A surface that mixes glutamates with exposed leucine, isoleucine and tryptophan side chains poses a chemical problem: a binder must cover the nonpolar groups without leaving the nearby charges deprived of water or hydrogen-bond partners. The helices and loops of an M3 family oligoendopeptidase from Nitrosopumilaceae presented such a site to a 122-residue nanobody. All structures and outcomes described here were computed, and none was tested experimentally.

Target sequence, possibly one domain of the protein: MADITSEDRERIKLLTLISSSKHEFDKLSLEQLARLEELLKKKDYSHDKKADKSKTKFLKRINVRIYELTEGKGIWG

Starting nanobody: ELQLVESGGGLVQAGGSLTVSCAASGFTFRIKAVGWSRQAPGKERELVAGITYFENLYYADTVKGRFTISRDNAKNTLYLQMNSLKPEDTAMYYCARAKVRDSPDSEPGFYWGQGTQVTVSG

The predicted pose of the binder on its target:
Amino acid sequence: MADITSEDRERIKLLTLISSSKHEFDKLSLEQLARLEELLKKKDYSHDKKADKSKTKFLKRINVRIYELTEGKGIWG
Amino acid sequence: ELQLVESGGGLVQAGGSLTVSCAASGFTFRIKAVGWSRQAPGKERELVAGITYFENLYYADTVKGRFTISRDNAKNTLYLQMNSLKPEDTAMYYCARAKVRDSPDSEPGFYWGQGTQVTVSG
């Protein structure tokens, strides 16, 4: 209880937004995606192999979505 | 609210160097693609350099090897170091921030600031 930080609550809230059966990353704003990436990178899951695998999968999907929103084909012309 | 404020422009002789800066506010600087455009009188605006969230760099062919884009995410500041300046580099230089795209296929767009004048004589 006393060990849950505001960042823990924020990370869980963001994960809840995408934890539907579809993992709909396209429903998060760019700001939400970048914040979730930061919070996931801060959290050490190395002690839990399943959670660590999920972290890696989410970071890859987050990076793909950020790329689509910020770069994608033809951003520079 | 979004603000892009350029500074550092001035008069410089051909062959010289100049750094222009852009102070950004009103958005999360590190996650947006940012860059520089320029417009000379009677010419269309040209995007000359860009840097993305992933640190991918873009340079127009007309400035490759002479210009260097960089940014300091802690200071919310974008830089353009211009070396070996030529009279044809004379232009108003605008800080640009890419608009967030609606879909992978949407056309890119930019917000830009008021600009800083770079004049290259000789």

Residues are numbered sequentially along each chain, without an antibody numbering scheme, and the nanobody's binding loops are called CDR1, CDR2 and CDR3. Each step was made from the best design so far and compared with it.

As a result of Phe54Asn + Arg101Glu, predicted affinity fell sharply. In CDR2, Phe54 had rested against target Asn63, Ile66 and Tyr67. In CDR3, Arg101 had lain on target Leu69 and hydrogen-bonded to the backbones of Leu69 and Glu71. The variant could not be placed reliably on the target. Losing an aromatic ring and bringing a negative charge toward an acidic surface were both plausible causes, and the pair was discarded.

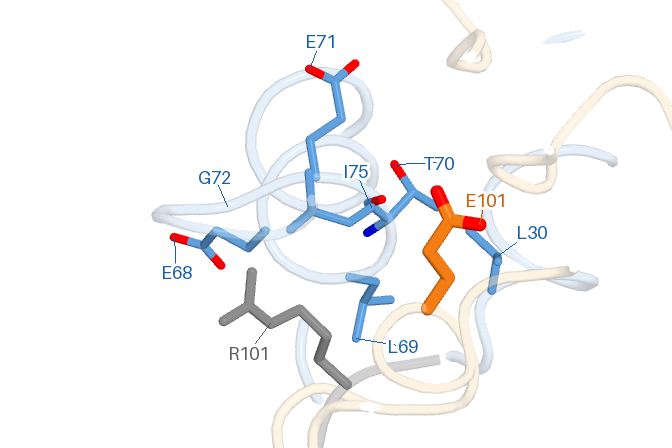
Arg101Glu, laid onto the earlier design's pose near target Glu68, Leu69 and Glu71, with the old side chain gray, the new one orange and target residues blue. Throughout, dashed lines are the polar contacts of just the one model drawn; the text goes by what most predictions agree on, which may be fewer bonds.

Calculations indicated that Tyr58Val + Arg101Val strongly disfavored complex formation. Tyr58 in CDR2 had contacted target Trp76, and no dependable binding geometry emerged for the variant. Short, branched valines may have failed to reach Trp76 and Leu69, although the two effects could not be separated. The starting design was retained.

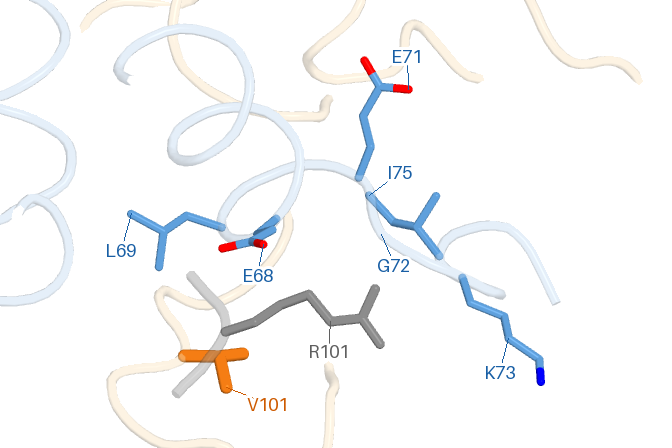
Arg101Val, laid onto the earlier design's pose near target Glu68, Leu69 and Glu71.

Applied to CDR3, Ser103Gly was predicted to be about neutral for binding and was not kept. Neither residue made a steady target contact, so the serine hydroxyl probably contributed little. Binder Pro108 lost its contact with target Ile75 at no evident cost.

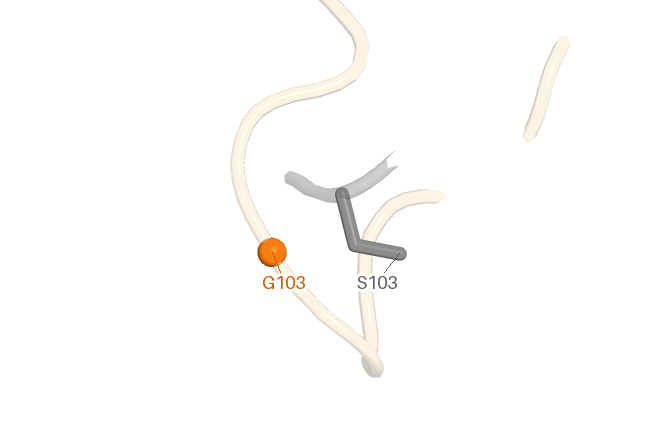
Ser103Gly, with the old binder laid onto the new pose and no target residue close enough to draw.

Carrying Phe54Gln, the nanobody was predicted to be a weaker binder, and its position on the target became uncertain. A flexible, polar amide was presumably a poor substitute for a flat ring against the helical surface formed by target Asn63, Ile66 and Tyr67. Phenylalanine stayed.

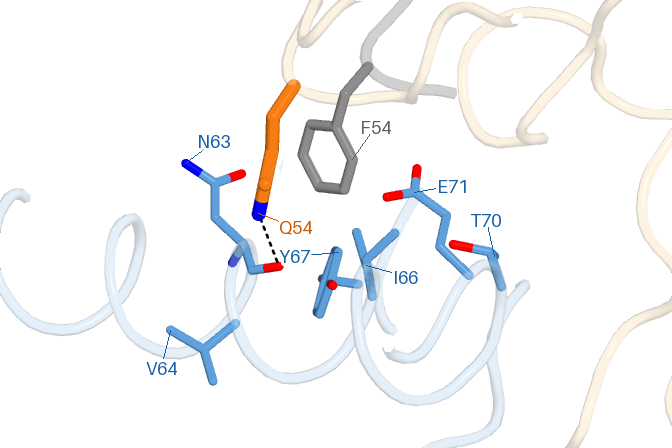
Phe54Gln beside target Asn63, Ile66 and Tyr67.

Arg30Gly was expected to weaken the complex greatly. This CDR1 arginine had formed a salt bridge with target Glu38, and without it no convincing arrangement was found. Glycine both removes the charge and frees the backbone, so either effect could have contributed. The change was rejected.

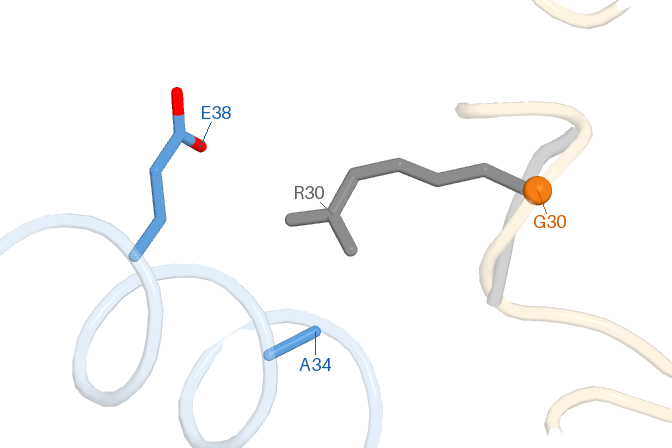
Arg30Gly beside target Ala34 and Glu38.

With Ile31Thr + Ala33Arg, both in CDR1, computed affinity decreased and the pair was dropped. Ile31 had nestled against target Leu30, Glu31 and Ala34, while Ala33 had touched target Trp76. Both changes put polar groups at nonpolar contacts, but the complex was too poorly defined to show which mattered.

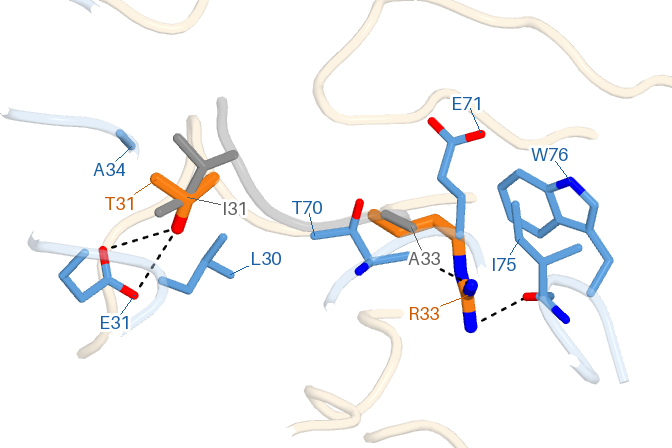
Ile31Thr + Ala33Arg with target Leu30, Glu31, Ala34 and Trp76.

Calculations indicated that Tyr58Arg disfavored complex formation, so the starting design again stood. The tyrosine had leaned on target Trp76, whereas the variant had no reliable placement. Arginine can stack on tryptophan, but its charge and flexibility may have suited this position less well than an aromatic ring.

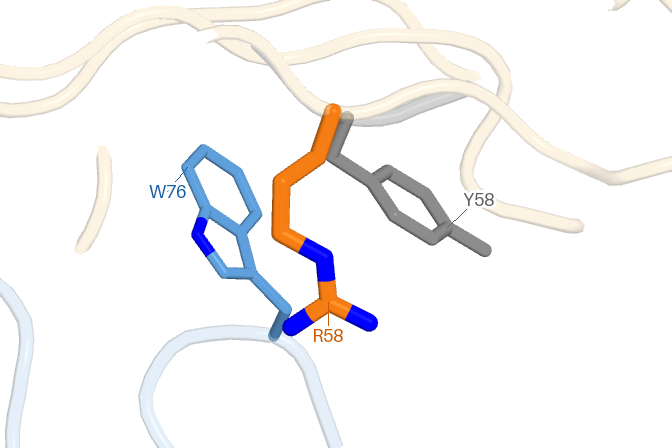
Tyr58Arg beside target Trp76.

Val34Met + Phe110Trp was predicted to benefit binding, and this variant became the best design so far. In CDR3, Phe110 had contacted target Trp76, and the larger tryptophan reached Ile75 as well. Binder position 34, in CDR1, only grazed Trp76 before and after, while binder Ala33 lost its contact there. Wider nonpolar coverage or better internal support from methionine could have explained the gain, so neither change could be credited alone.

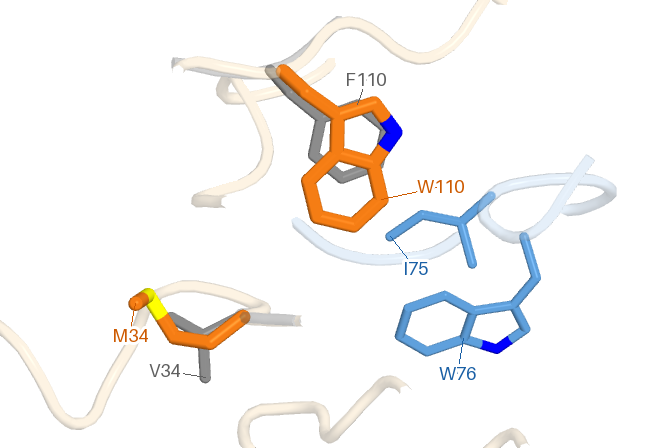
Val34Met + Phe110Trp with target Ile75 and Trp76.

Carrying Lys32Tyr, the nanobody was predicted to bind more strongly, and the change was kept. The CDR1 lysine had touched target Leu30 and formed a salt bridge with Glu31. Tyrosine lay against both residues and hydrogen-bonded to Glu31, apparently serving the nonpolar and acidic neighbors together. Binder Thr28 also gained hydrogen bonds to Glu31, and binder Arg30 bonded to the backbone of target Ala34. Binder Ile31 and Tyr53 gave up packing against Glu31 and Glu37, respectively.

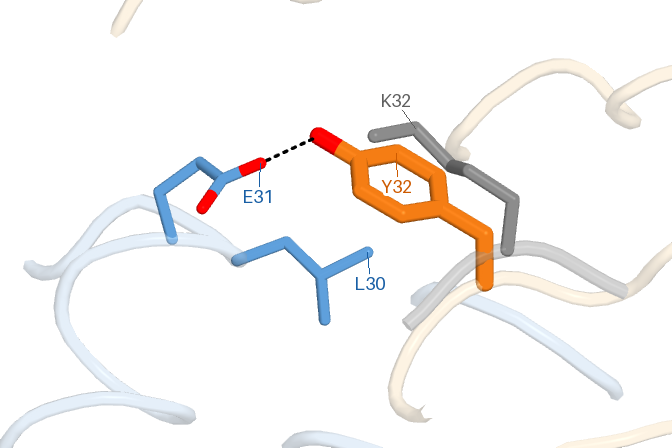
Lys32Tyr beside target Leu30 and Glu31.

Asp105Tyr was expected to leave the strength of the complex essentially unchanged and was not adopted. The CDR3 aspartate had only brushed target Ser29, whereas tyrosine spread across Lys27, Leu28 and Ser29 and hydrogen-bonded to the Lys27 backbone. The contacts did not explain why this larger footprint brought no advantage.

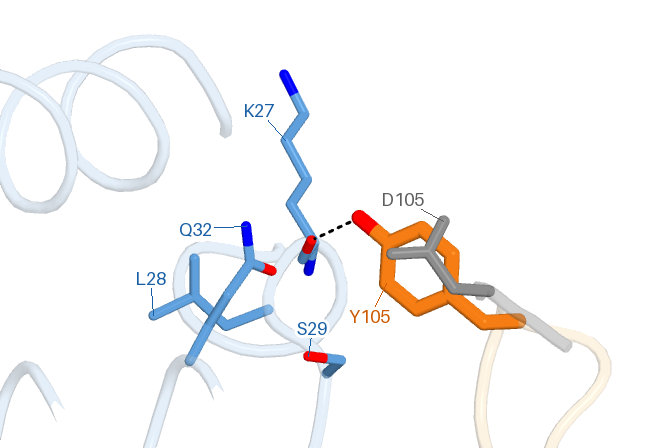
Asp105Tyr beside target Lys27, Leu28 and Ser29.

After Ala33Arg alone, modelled affinity held, and alanine was retained. Its contact with target Trp76 came and went between models, while arginine reached Thr70, Ile75 and Trp76 and hydrogen-bonded to the Ile75 backbone. The cost of burying a charge may have offset these additions. This tolerance cast suspicion on Ile31Thr in the earlier pair, although the surrounding design had since changed.

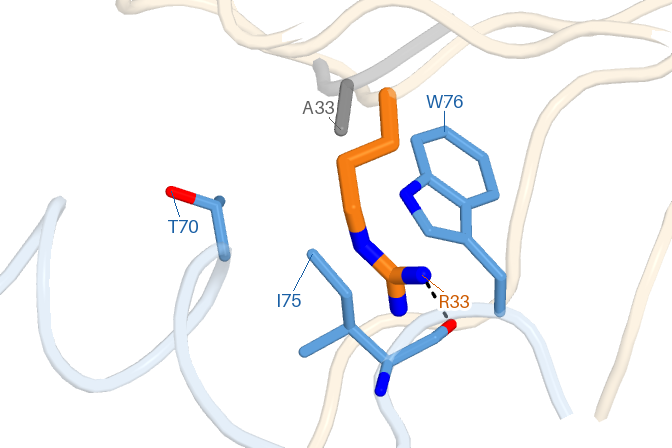
Ala33Arg beside target Thr70, Ile75 and Trp76.

Calculations indicated that Ala98Met was roughly neutral toward complex formation. The CDR3 alanine had touched target Ile75. Methionine met Trp76 instead, while binder Ala33 and Trp110 lost contact with that residue. The longer side chain seemed merely to redistribute the packing, and it was not carried forward.

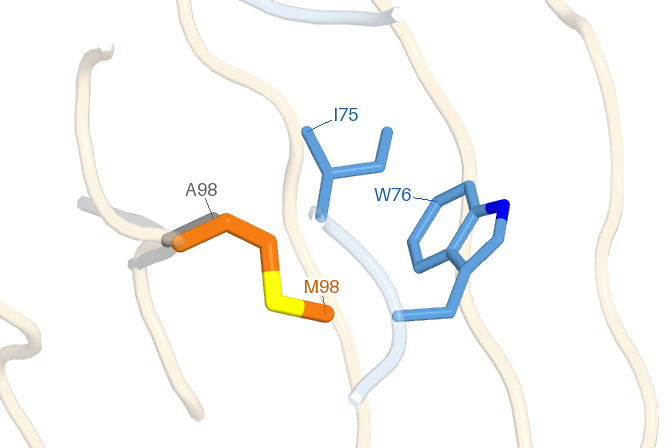
Ala98Met beside target Ile75 and Trp76.

Applied to CDR3, Lys99Arg + Arg101Pro was predicted to make little difference to binding and was set aside. Lys99 had scarcely reached target Leu69, whereas Arg99 lay against Ile75 and hydrogen-bonded to the backbones of Gly74 and Ile75. Proline, which has no backbone NH, lost the main-chain bond and packing of Arg101 with Leu69 and settled on Gly74 and Ile75. Target Trp76 gained binder Ala98 as a neighbor but lost Thr52 and Tyr58. The loop appeared to have exchanged one grip for a comparable one.

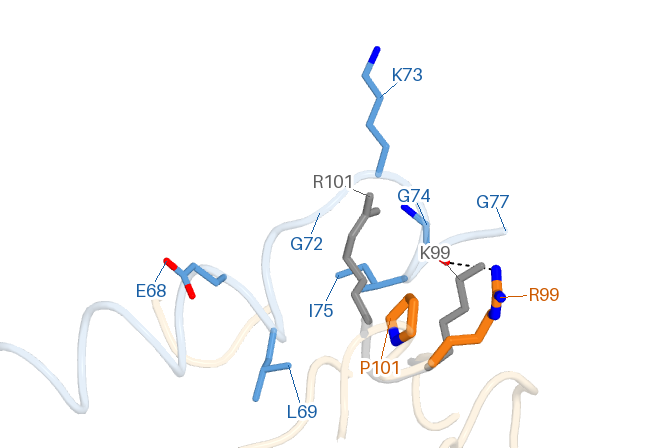
Lys99Arg + Arg101Pro with target Leu69, Gly74 and Ile75.

Carrying Val100Tyr, the nanobody was predicted to bind more weakly than the best design so far. The CDR3 valine had bridged target Leu30 and Leu69. Tyrosine kept Leu30 but traded Leu69 for Thr70 and Ile75. In CDR1, Thr28 lost its backbone bond to target Glu31, Tyr32 its packing there, and Ile31 its contact with target Ile66. The bulky ring may have displaced the neighboring loop, and valine stayed.

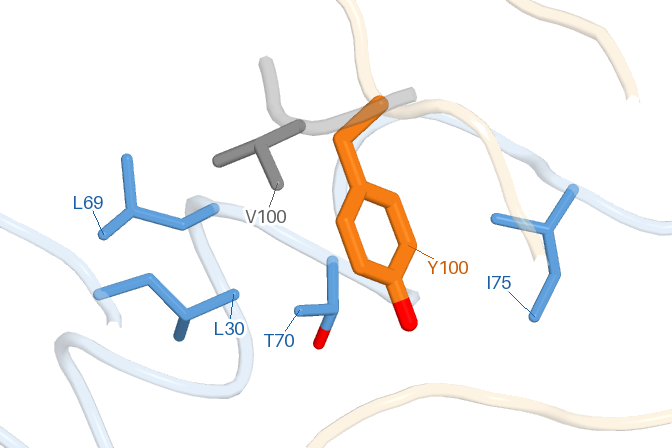
Val100Tyr among target Leu30, Leu69, Thr70 and Ile75.

Trp110Val was expected to strengthen the complex and was adopted. Valine preserved the contact with target Trp76. Binder Ala98 now also reached Trp76, and binder Lys99 lay against target Ile75 and paired with it backbone to backbone, while Thr52 and Tyr58 in CDR2 lost their Trp76 contacts. The smaller side chain may have let CDR3 settle closer to the target loop. Evidently a large ring was not required at position 110.

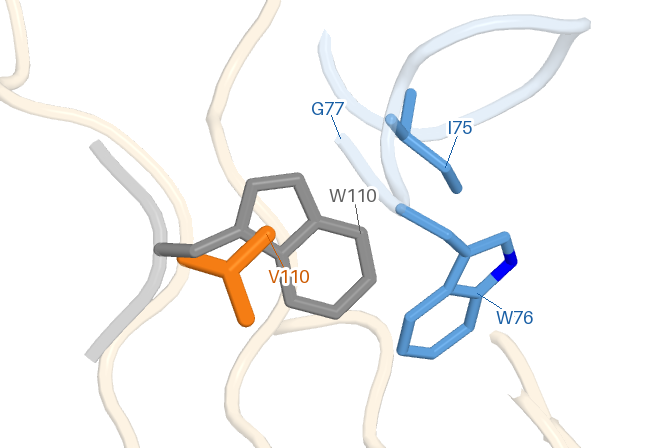
Trp110Val beside target Ile75, Trp76 and Gly77.

As a result of Ile31Leu, predicted affinity decreased, so isoleucine remained. It had fitted against target Leu30, Ala34 and Ile66, whereas leucine exchanged Ile66 for Glu31. Binder Thr28 lost its backbone bond to Glu31, and binder Arg30 lost both its bond to Ala34 and its salt bridge, by then made with target Glu37. Because the two side chains are isomers, the position of the branch probably mattered for seating CDR1.

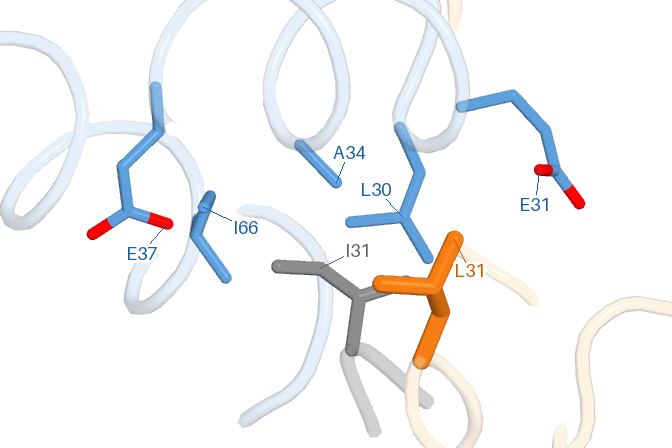
Ile31Leu among target Leu30, Glu31, Ala34 and Ile66.

Calculations indicated that Ala33Phe strongly disfavored complex formation, and it was rejected. Alanine had sat at the fringe of target Thr70, Ile75 and Trp76, and with phenylalanine no trustworthy complex was obtained. Since arginine had been tolerated in an earlier design, size alone was an unlikely cause. A rigid ring may have clashed where a flexible chain could bend away.

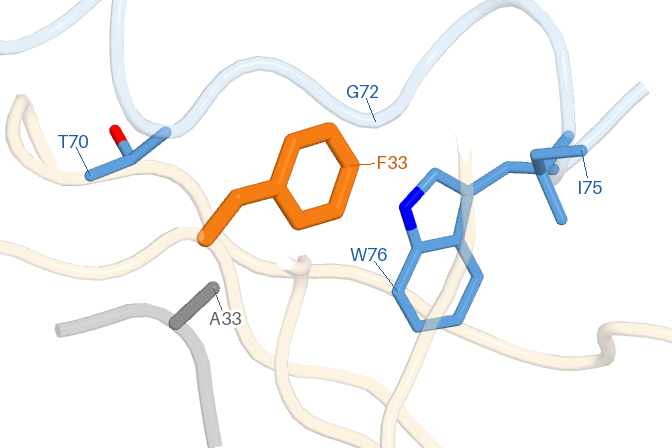
Ala33Phe beside target Thr70, Ile75 and Trp76.

The best design overall carried Lys32Tyr + Val34Met + Phe110Val relative to the start. It was predicted to bind far better than the starting nanobody, although confidence in its modelled interface was only moderate.

Final nanobody: ELQLVESGGGLVQAGGSLTVSCAASGFTFRIYAMGWSRQAPGKERELVAGITYFENLYYADTVKGRFTISRDNAKNTLYLQMNSLKPEDTAMYYCARAKVRDSPDSEPGVYWGQGTQVTVSG

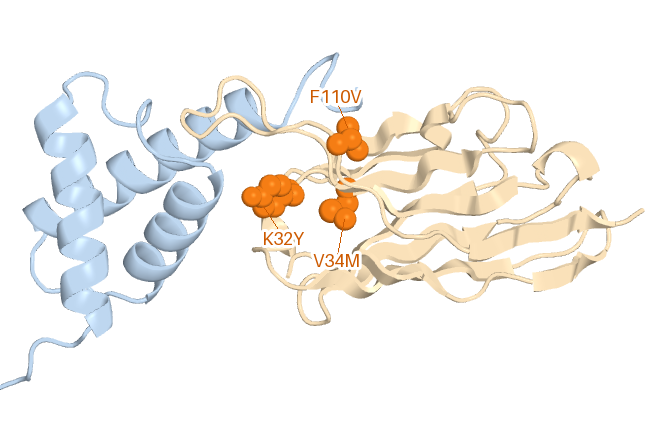
The whole final complex, with the target pale blue, the binder pale orange and the side chains that differ from the start shown as orange spheres.

Against the target's helices, the predictions favored closely fitted nonpolar side chains flanked by partners for the glutamates. In CDR1 this meant arginine at position 30 for target Glu37 or Glu38, isoleucine at 31 for Leu30, Ala34 and Ile66, and tyrosine at 32, joined by Thr28, for Glu31. In CDR2 it meant an aromatic ring at 54 against target Ile66 and Tyr67. Binder Thr52, Tyr53 and Asn56 supplied hydrogen bonds to target Glu71 or Glu37 but were never varied.

Toward the target's terminal loop, the predictions favored compact side chains in CDR3: valine at 100 between target Leu30 and Leu69, and valine at 110 against Trp76, with positions 99 and 101 pairing with the target backbone. Extra contacts from larger residues at binder positions 33, 98 and 105 brought no predicted gain. The choices to avoid were glycine at 30, leucine at 31, rigid rings at 33 or 100, glutamine at 54 and arginine at 58. Threonine at 31, asparagine at 54, valine at 58 and glutamate or valine at 101 were also suspect, although each was tried only alongside another change.